Interviewer: The target is a KTSC domain-containing protein from Rhizobiaceae, and the binder is a nanobody.
Target sequence: MHRIAVSSRLIAEIAYDPDRQHLDVTFQDGVVRELAQVPTKTVSGLLTATSPGSYYMTYIRKVFPRRDGTAASQSARTA
Starting binder sequence: EVQLVESGGGLVQAGGSLRLSCVASGISLEYNINAWYRQPPGNERDWVATIWKGLILYADSVKGRFTVSRDNAKNTLYLQMNSLEPEDTATYYCWDDKYKIWGQGTLVTVSS

Predicted starting complex, target first:
């Protein structure tokens, strides 16, 4: 997984594993969001967006499940 | 003065291979986001692949068949295309995100 600095007021960097489709987003305040099932096209869109922060809020935030160990992001229990 | 020039397109049989090149002049590719796009006849331009440093991303339709690489010493972006299908027929364009420029395109025709 390679870490990539992003020019954004919201996002400091991302790390992405295309084989697993895992996306980690590190925000400017240091918080890290660990996401799963993120398509490569979406990550390329994020990297090339005019506003990566706006792209994230529109197309990524709350769209993809979390994988950071929270039961909600990986949960068969929500059934 | 600043330009990207694609080459290597042509007519190829289904199942065949081609290697596309994109030579940059007036800019350096090394630290930029670069991408390949393609425009099938009569359709919109579709994303194919993106390279930035050690990160390489592929569209699902080409993953496992296409390989992107960059030779920074030659200031050249490559697209190796294997197992070509008629649906891969398109004009292929390279893109540099820092300067927001396209190449002129190189036509790839895959016959069945």
């Amino acid at each position: 997984m390679h870490r990539i600095a992003v020019s954004s007021r919201l996002i400091a960097e991302i790390a992405y594993d295309p084989d697993r489709q895992h996306l980690d987003v590190t925000f400017q305040d240091g918080v890290v969001r660990e996401l799963a099932q993120v398509p490569t096209k979406t990550v390329s869109g994020l990297l090339t967006a005019t506003s990566p922060g706006s792209y994230y809020m529109t197309y990524i935030r709350k769209v993809f499940p979390r994988r950071d160990g929270t039961a909600a992001s990986q949960s068969a229990r929500t059934a | 003065e600043v330009q990207l020039v694609e080459s290597g397109g042509g007519l190829v049989q289904a199942g065949g291979s081609l290697r596309l090149s994109c030579v940059a002049s007036g800019i350096s590719l090394e630290y930029n986001i670069n991408a390949w796009y393609r425009q099938p006849p009569g359709n919109e331009r579709d994303w194919v692949a993106t390279i930035w440093k050690g990160l390489i991303l592929y569209a699902d339709s080409v993953k496992g068949r296409f390989t992107v690489s960059r030779d920074n010493a030659k200031n050249t972006l490559y697209l190796q295309m294997n197992s070509l299908e008629p649906e891969d027929t398109a004009t292929y364009y390279c893109w540099d995100d820092k300067y927001k420029i396209w190449g002129q395109g190189t036509l790839v025709t895959v016959s069945s």
The structures and the binding outcomes discussed here are all computed from models, and no experiment has tested them.

Interviewer: Numbering simply counts along each chain. The first round combines four binder mutations: Leu55Asn, Ile56Leu and Leu57Arg in CDR2, and Asp97Glu in CDR3. What do the old residues touch, and which direction does binding move?

Designer: Leu55 rests against the target's Ile4, and Ile56 only grazes Pro18. Leu57 has the broadest contact, with the target's Tyr16, Pro18, Thr40, Val43 and Ser44. Asp97 sits against Thr48. The predicted direction is downward, by a plain margin, so the starting design remains the incumbent. The model offers no reliable placement for the variant, so there are no new contacts to compare. My inference is that a polar Asn and a charged Arg are poor substitutes for two greasy leucines, but the four changes can't be separated.

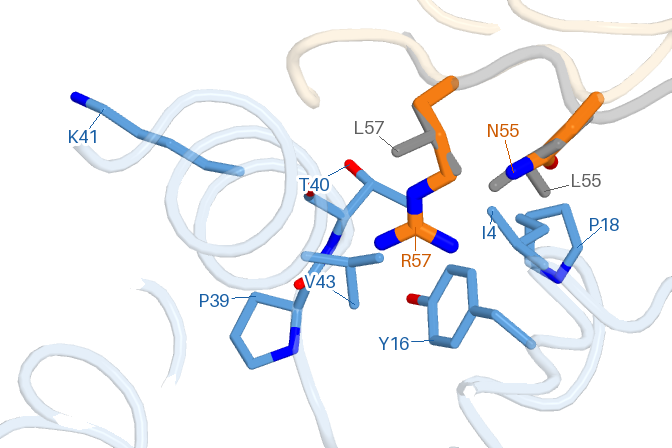
Close-up of Leu55Asn and Leu57Arg laid onto the earlier design's pose, with old side chains gray, new ones orange and target residues, including Ile4, Tyr16, Pro18, Thr40 and Val43, in blue. These views use one predicted model apiece and draw its polar contacts as dashes; the discussion ignores those that don't recur across predictions.

Interviewer: Next is a single mutation in CDR2, Trp52Met. Trp52 touches Ile4, on a strand of the target, and Leu47, on a helix. Can this change be regarded as beneficial for engagement of the target?

Designer: Yes, the predictions call it beneficial, and by a large margin. Met52 becomes part of the incumbent. It still touches Ile4 and Leu47, while a salt bridge between the binder's Lys63 and the target's Asp19 disappears. Met is nonpolar and slimmer than Trp, so it plausibly suits the same greasy neighbors, but the contacts alone don't explain so large a gain.

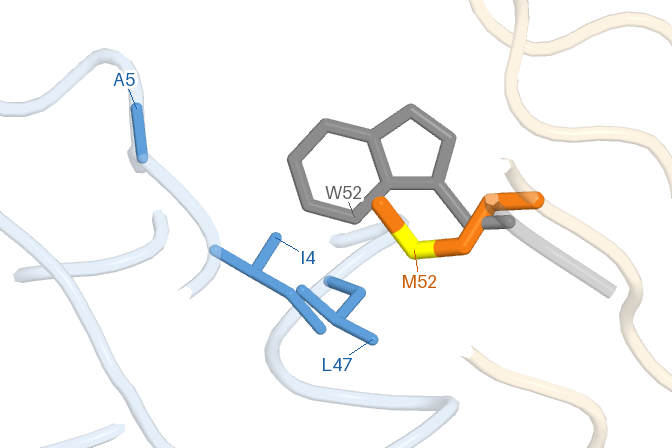
Close-up of Trp52Met beside the target's Ile4, Ala5 and Leu47.

Interviewer: Now four mutations together on the Met52 design: Gly54Thr, Leu57Pro and Tyr58Asn in CDR2, with Asp97Ile in CDR3. Gly54 lightly touches the target's His2, Tyr58 makes a hydrogen bond through its backbone to Thr40, and Leu57 and Asp97 keep the contacts you described. Does the set compromise recognition of the target?

Designer: Yes, recognition is predicted to be badly compromised, and the incumbent stands. Again the model can't settle on a pose. Pro is smaller than Leu and has an unusually rigid backbone, which may suit position 57 poorly. That is only one candidate among four simultaneous changes.

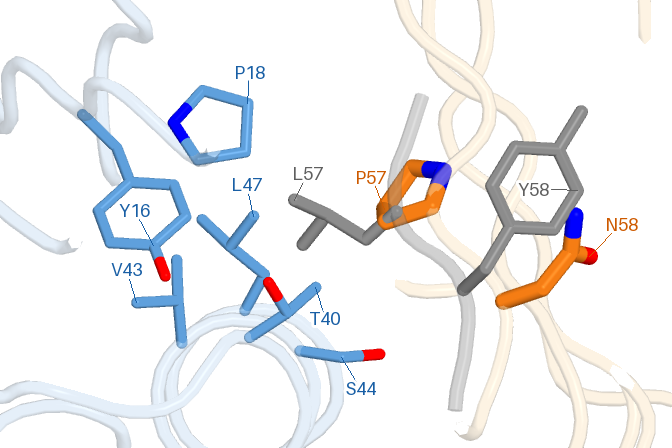
Close-up of Leu57Pro and Tyr58Asn near the target's Tyr16, Pro18, Thr40, Val43, Ser44 and Leu47.

Interviewer: Take Tyr58 by itself, then, with the mutation Tyr58Arg. The old residue's listed contact is that backbone hydrogen bond to the target's Thr40. Is binding better afterwards, or not?

Designer: Not better; it is predicted to be far worse, and Tyr58 stays. What's instructive is that Arg58 keeps the backbone hydrogen bond to Thr40. The model even adds a backbone hydrogen bond from the binder's Gly54 to the target's His2, and Leu55 now touches His2 as well. So the contacts don't explain the drop. The mutation does swap an aromatic ring for a positive charge, and that may carry a cost the contacts don't show.

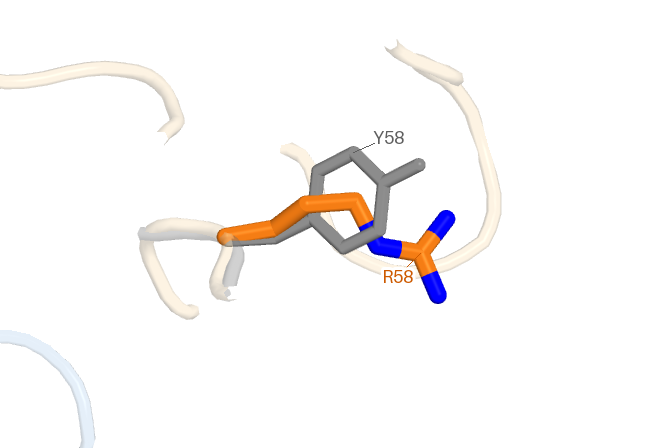
Close-up of Tyr58Arg, with no target residue close enough to be drawn.

Interviewer: Moving to CDR1, the mutation is Ile33Val. Ile33 rests against Leu47 on the target's helix. If we introduced this change, should we expect the binder to improve?

Designer: No, expect a steep decline, according to the predictions. The incumbent keeps Ile33. Val33 loses its hold on Leu47 and merely grazes the neighboring Thr48. Val is one carbon shorter than Ile, so a likely reason is that in this design it doesn't reach Leu47 well enough.

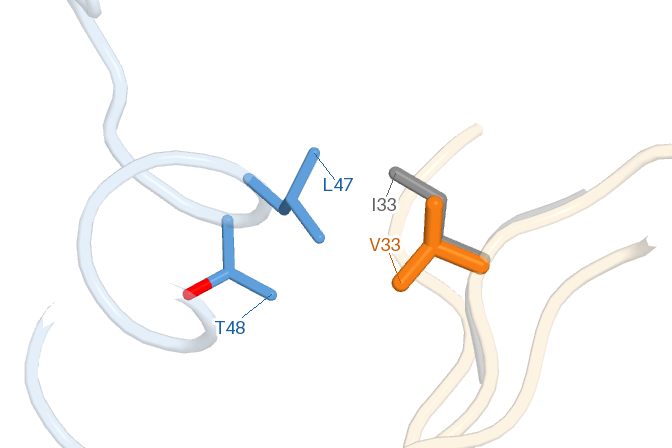
Close-up of Ile33Val beside the target's Leu47 and Thr48.

Interviewer: The next round changes Ile33Thr in CDR1, Leu55Ala and Tyr58Glu in CDR2, and Asp97Ser in CDR3. The old residues touch Leu47, Ile4, Thr40 through the backbone, and Thr48, in that order. Which direction does binding move?

Designer: Sharply downward, by prediction, with no dependable pose to read. The incumbent is unchanged. Thr is more polar than Ile, and Ala is much smaller than Leu, so greasy contact with Leu47 and Ile4 would probably shrink. The round doesn't reveal how much each mutation contributes.

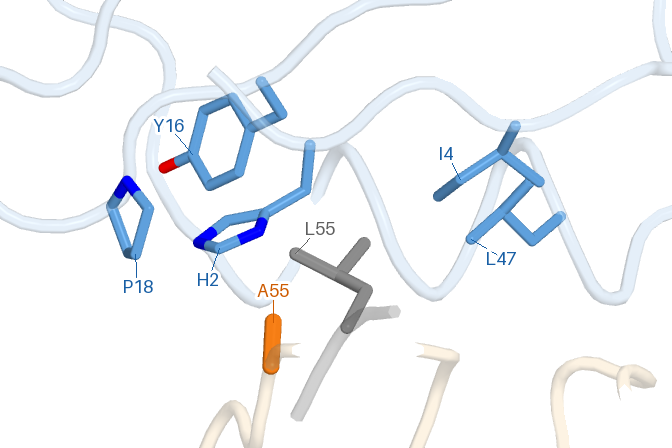
Close-up of Leu55Ala near the target's His2, Ile4, Tyr16, Pro18 and Leu47.

Interviewer: Let's isolate position 57 with Leu57Val. The old Leu spans the target's Tyr16, Pro18, Thr40, Val43 and Ser44. Can a slightly smaller greasy residue be regarded as beneficial there?

Designer: No, it is predicted to be strongly detrimental, so Leu57 stays. The model finds no convincing placement for this variant. Val is still nonpolar, so greasiness alone doesn't seem to be enough. I infer that the smaller side chain fills this site less well.

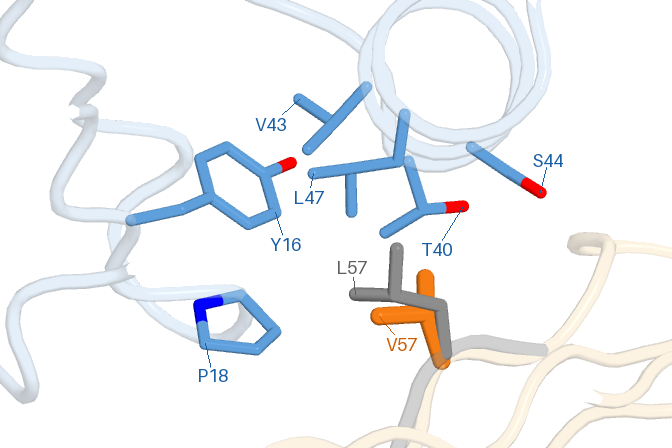
Close-up of Leu57Val laid onto the earlier design's pose, near the target's Tyr16, Pro18, Thr40, Val43, Ser44 and Leu47.

Interviewer: In CDR3, the mutation is Asp97Gln. Asp97 sits against the target's Thr48. Does replacing it compromise recognition?

Designer: Yes, recognition is predicted to suffer heavily, and Asp97 remains in the incumbent. Yet Gln97 still touches Thr48, and its side chain gains a hydrogen bond to the backbone of the target's Ala49. On contacts alone it looks like an improvement, so they don't account for the result. An added hydrogen bond doesn't guarantee a better prediction.

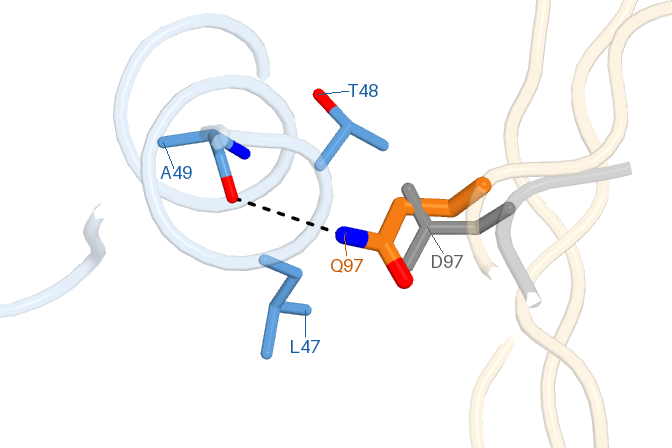
Close-up of Asp97Gln beside the target's Leu47, Thr48 and Ala49.

Interviewer: Back to position 57, this time with Leu57Asn. The old contacts are the same broad set, from Tyr16 and Pro18 across to Thr40, Val43 and Ser44. Is binding better after that, or not?

Designer: Not better. It's predicted to be far worse, and the incumbent holds. There is no trustworthy pose here either. Asn is polar where Leu is greasy, which probably makes it a poor partner for target residues such as Pro18 and Val43.

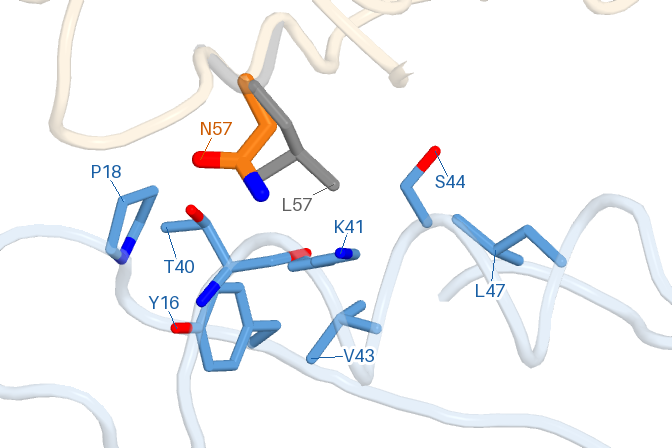
Close-up of Leu57Asn laid onto the earlier design's pose, near the target's Tyr16, Pro18, Thr40, Lys41, Val43, Ser44 and Leu47.

Interviewer: Another CDR3 mutation is Lys100Arg. Lys100 makes only slight contact with the target's Thr48. If we introduced it, should we expect the binder to improve?

Designer: Yes, improvement is expected, by a plain margin, and Arg100 joins Met52 in the incumbent. The Arg side chain is modelled with hydrogen bonds to the backbone of the target's Thr48 and to the target's Thr50. The salt bridge between the binder's Lys63 and the target's Asp19 also returns. Both Lys and Arg are positively charged, but Arg can form more hydrogen bonds, which is the likely advantage at this polar edge.

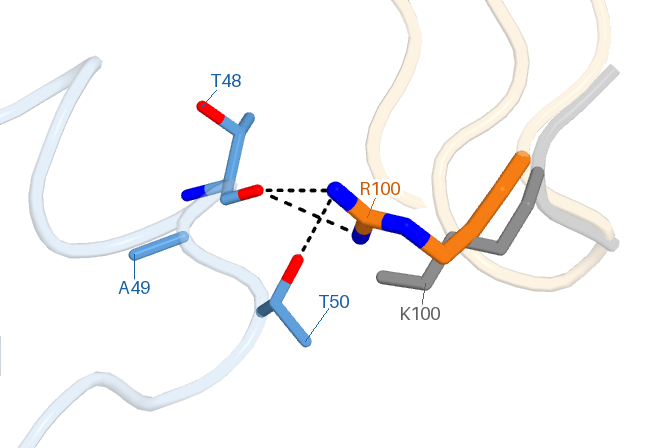
Close-up of Lys100Arg beside the target's Thr48, Ala49 and Thr50.

Interviewer: Now a set of four on that design: Ile33Val in CDR1, Met52Val and Lys53Arg in CDR2, and Asp97Asn in CDR3. Ile33 touches Leu47, Met52 touches Ile4 and Leu47, Lys53 has no lasting contact with the target, and Asp97 touches Thr48. Which direction does binding move?

Designer: Upward, by a plain predicted margin, so all four mutations enter the incumbent. Val33 touches Leu47 this time, Val52 keeps only Ile4, and Arg53 now reaches Ile4 too. Asn97 still touches Thr48, and its side chain adds a hydrogen bond to the backbone of Leu47. The Lys63 salt bridge is lost again. The new contacts of Arg53 and Asn97 may help, but nothing isolates them. Ile33Val was predicted to be harmful alone in an earlier design, so its effect seems to depend on its surroundings.

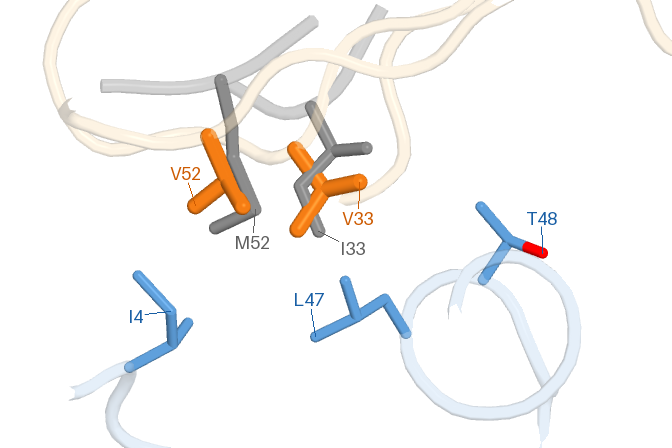
Close-up of Ile33Val and Met52Val beside the target's Ile4, Leu47 and Thr48.

Interviewer: On the new incumbent, consider Arg100Gly. Arg100 hydrogen-bonds to the backbone of the target's Thr48 and to the target's Thr50, which it also rests against. Can removing that side chain be beneficial?

Designer: No, it is predicted to be severely detrimental, and Arg100 stays. Gly100 has no lasting contact with the target, and Asn97 loses its touch on Thr48 as well. The simplest inference is that Gly has no side chain with which to replace Arg's hydrogen bonds.

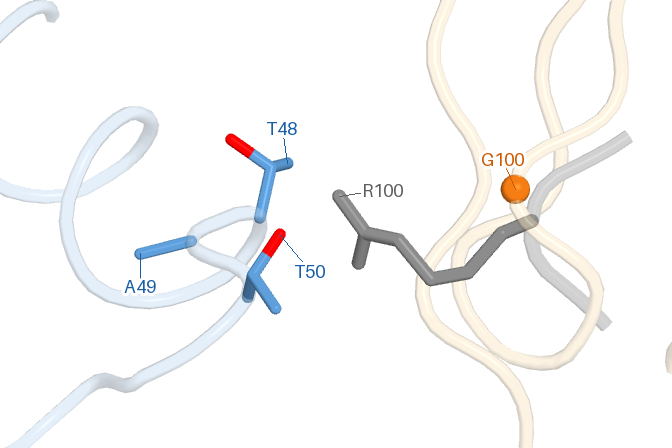
Close-up of Arg100Gly beside the target's Thr48, Ala49 and Thr50.

Interviewer: Position 52 again, with Val52Ile. Val52 touches the target's Ile4. Does the extra carbon compromise recognition?

Designer: Yes, recognition is predicted to be plainly worse, so Val52 remains. Ile52 touches both Ile4 and Leu47, but Arg53 loses its contact with Ile4. That loss may offset the gain, though the contacts don't clearly explain a net decline.

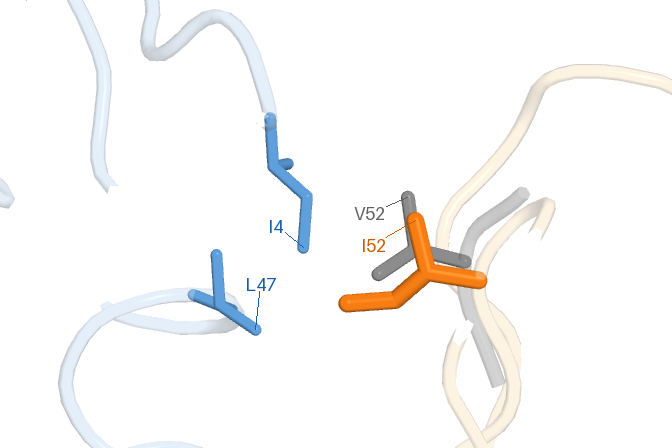
Close-up of Val52Ile beside the target's Ile4 and Leu47.

Interviewer: And a much larger, aromatic residue at the same place, Val52Tyr? The old contact is again the target's Ile4. Is binding better, or not?

Designer: Not better; it's predicted to be about the same, and the incumbent isn't replaced. Tyr52 touches Ile4 and Leu47, and its side chain makes a hydrogen bond to the backbone of the target's Ala5. Meanwhile, the binder's Leu55 gives up its contact with Pro18. Those gains and that loss may roughly cancel.

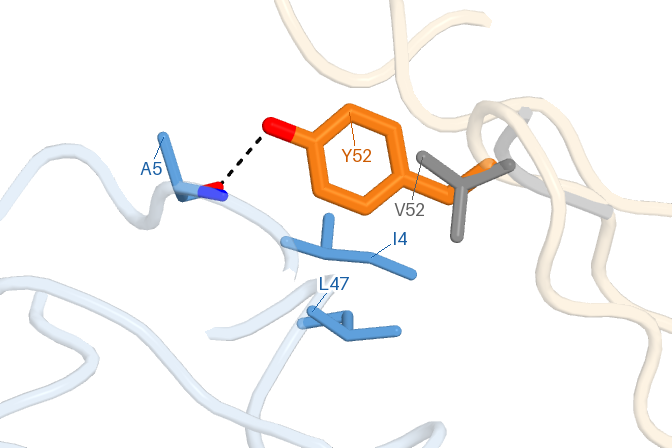
Close-up of Val52Tyr beside the target's Ile4, Ala5 and Leu47.

Interviewer: Next come Thr50Gln and Gly54Ser in CDR2, with Trp95Gln and Arg100His in CDR3. The binder's Thr50 hydrogen-bonds to the target's Ser44, Gly54 lightly touches His2, and Trp95 lightly touches Thr48. Arg100 has the hydrogen bonds you've described. Should we expect improvement?

Designer: No, expect a large decline, on the model's estimate. The incumbent survives, and the variant has no reliable pose. Replacing Arg100 may be part of the trouble, since its loss to Gly was costly alone. His is a different substitute, however, and the other three changes could matter too.

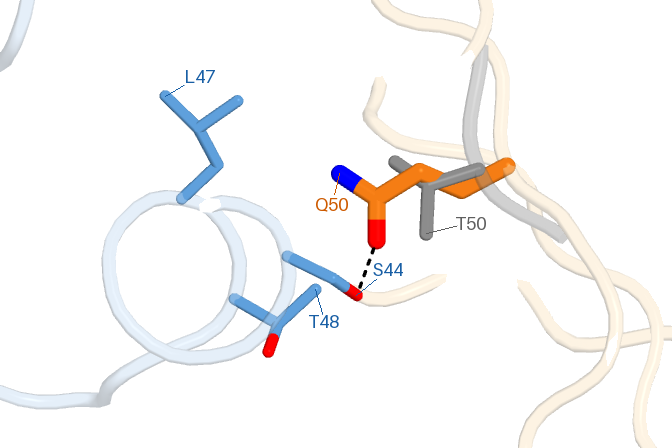
Close-up of Thr50Gln near the target's Ser44, Leu47 and Thr48.

Interviewer: Another group: Val33Asp in CDR1, Val52Gly and Leu57Pro in CDR2, and Asn97Asp in CDR3. Val33 touches Leu47, Val52 touches Ile4, and Leu57 covers its usual five residues. Asn97 touches Thr48 and hydrogen-bonds to the backbone of Leu47. Which direction does binding move?

Designer: Far downward, as predicted, and the incumbent is retained. No dependable pose emerges. A charged Asp33 facing greasy Leu47, and a Gly52 with no side chain to offer Ile4, are both plausible liabilities. The combined result can't apportion the damage.

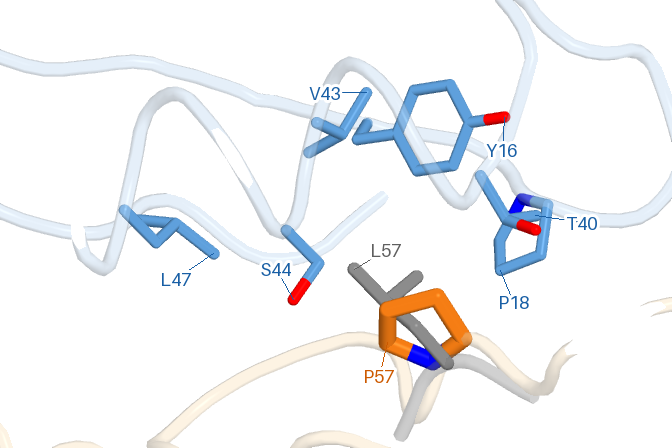
Close-up of Leu57Pro laid onto the earlier design's pose, near the target's Tyr16, Pro18, Thr40, Val43, Ser44 and Leu47.

Interviewer: What about Leu55Glu, Leu57Asp and Tyr58Ile in CDR2, together with Arg100Lys in CDR3? In the incumbent, Leu55 touches Ile4, Tyr16 and Pro18. Leu57, Tyr58 and Arg100 keep their earlier contacts. Can this set be regarded as beneficial?

Designer: No, it is predicted to be highly detrimental, with no convincing pose, and the incumbent stays put. Two negative charges replace two greasy leucines beside residues such as Ile4 and Pro18, which is probably unfavorable. The other two mutations may contribute as well.

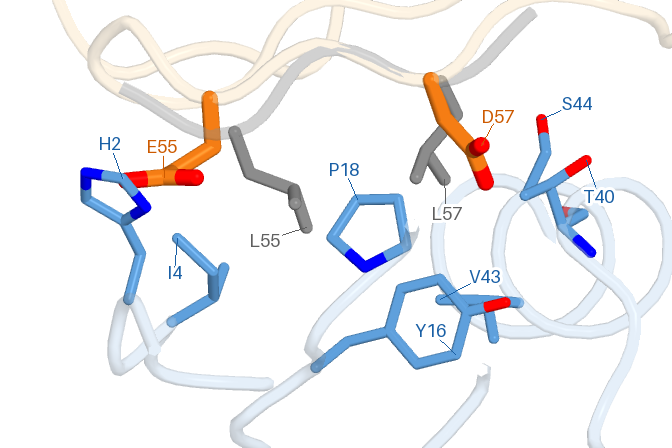
Close-up of Leu55Glu and Leu57Asp laid onto the earlier design's pose, near the target's His2, Ile4, Tyr16, Pro18, Thr40, Val43 and Ser44.

Interviewer: Consider Leu57Phe, which keeps position 57 greasy but makes it larger and aromatic. Leu57 still spans Tyr16, Pro18, Thr40, Val43 and Ser44. Does the mutation compromise recognition?

Designer: Yes, recognition is predicted to be far worse, and Leu57 keeps its place. The model has no reliable pose for Phe57. The likely reason is size and shape: this site seems to have little tolerance for a bulkier ring.

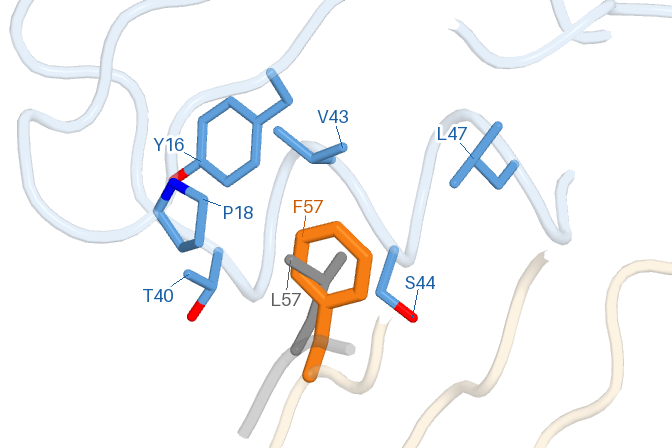
Close-up of Leu57Phe near the target's Tyr16, Pro18, Thr40, Val43, Ser44 and Leu47.

Interviewer: Which design comes out best overall?

Designer: The one with Val33, Val52, Arg53, Asn97 and Arg100. It is predicted to bind far better than the starting design, and its modelled interface is confident.
Best binder sequence: EVQLVESGGGLVQAGGSLRLSCVASGISLEYNVNAWYRQPPGNERDWVATIVRGLILYADSVKGRFTVSRDNAKNTLYLQMNSLEPEDTATYYCWDNKYRIWGQGTLVTVSS

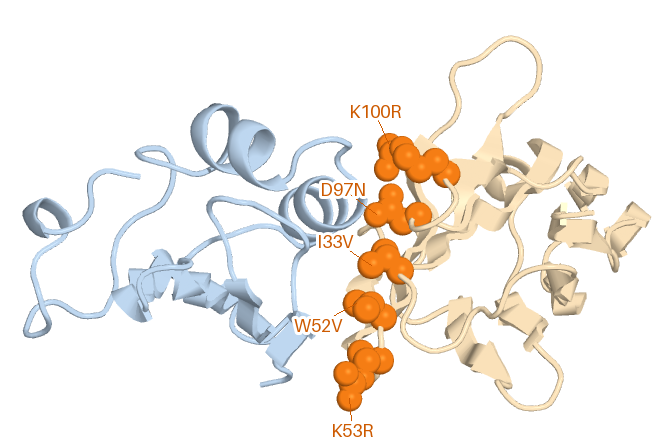
The whole final complex, with the target in pale blue, the binder in pale orange and the side chains that differ from the start as orange spheres.

Interviewer: So what does this target want from a binder?

Designer: The predictions favor a greasy CDR2 center flanked by well-placed polar contacts. Leu57 is the clearest requirement: Val, Asn and Phe each fail alone, and Arg, Pro and Asp appear only in losing groups. Keep Leu55 against Ile4, Tyr16 and Pro18; its polar, charged or smaller replacements also lose, though never tested alone.

At position 52, Met is favored over Trp in the starting design. In the later one, Val beats Ile and matches Tyr, so size alone isn't a reliable guide. Position 33 needs a nonpolar side chain that reaches Leu47, and whether Val serves depends on the rest of the design.

Arg100 is favored for its hydrogen bonds to the target's Thr48 and Thr50; avoid Gly there. Asn97 works within the best combination, while Gln97 fails in an earlier design despite good-looking contacts. Keep Tyr58, since Arg there is costly even with the backbone hydrogen bond intact. Trp47 and the binder's Thr50 both hydrogen-bond to the target's Ser44, and keeping them is sensible, though neither is tested alone. Above all, avoid putting charge or polarity where leucines meet the target's greasy surface, and don't judge a mutation by its contacts alone.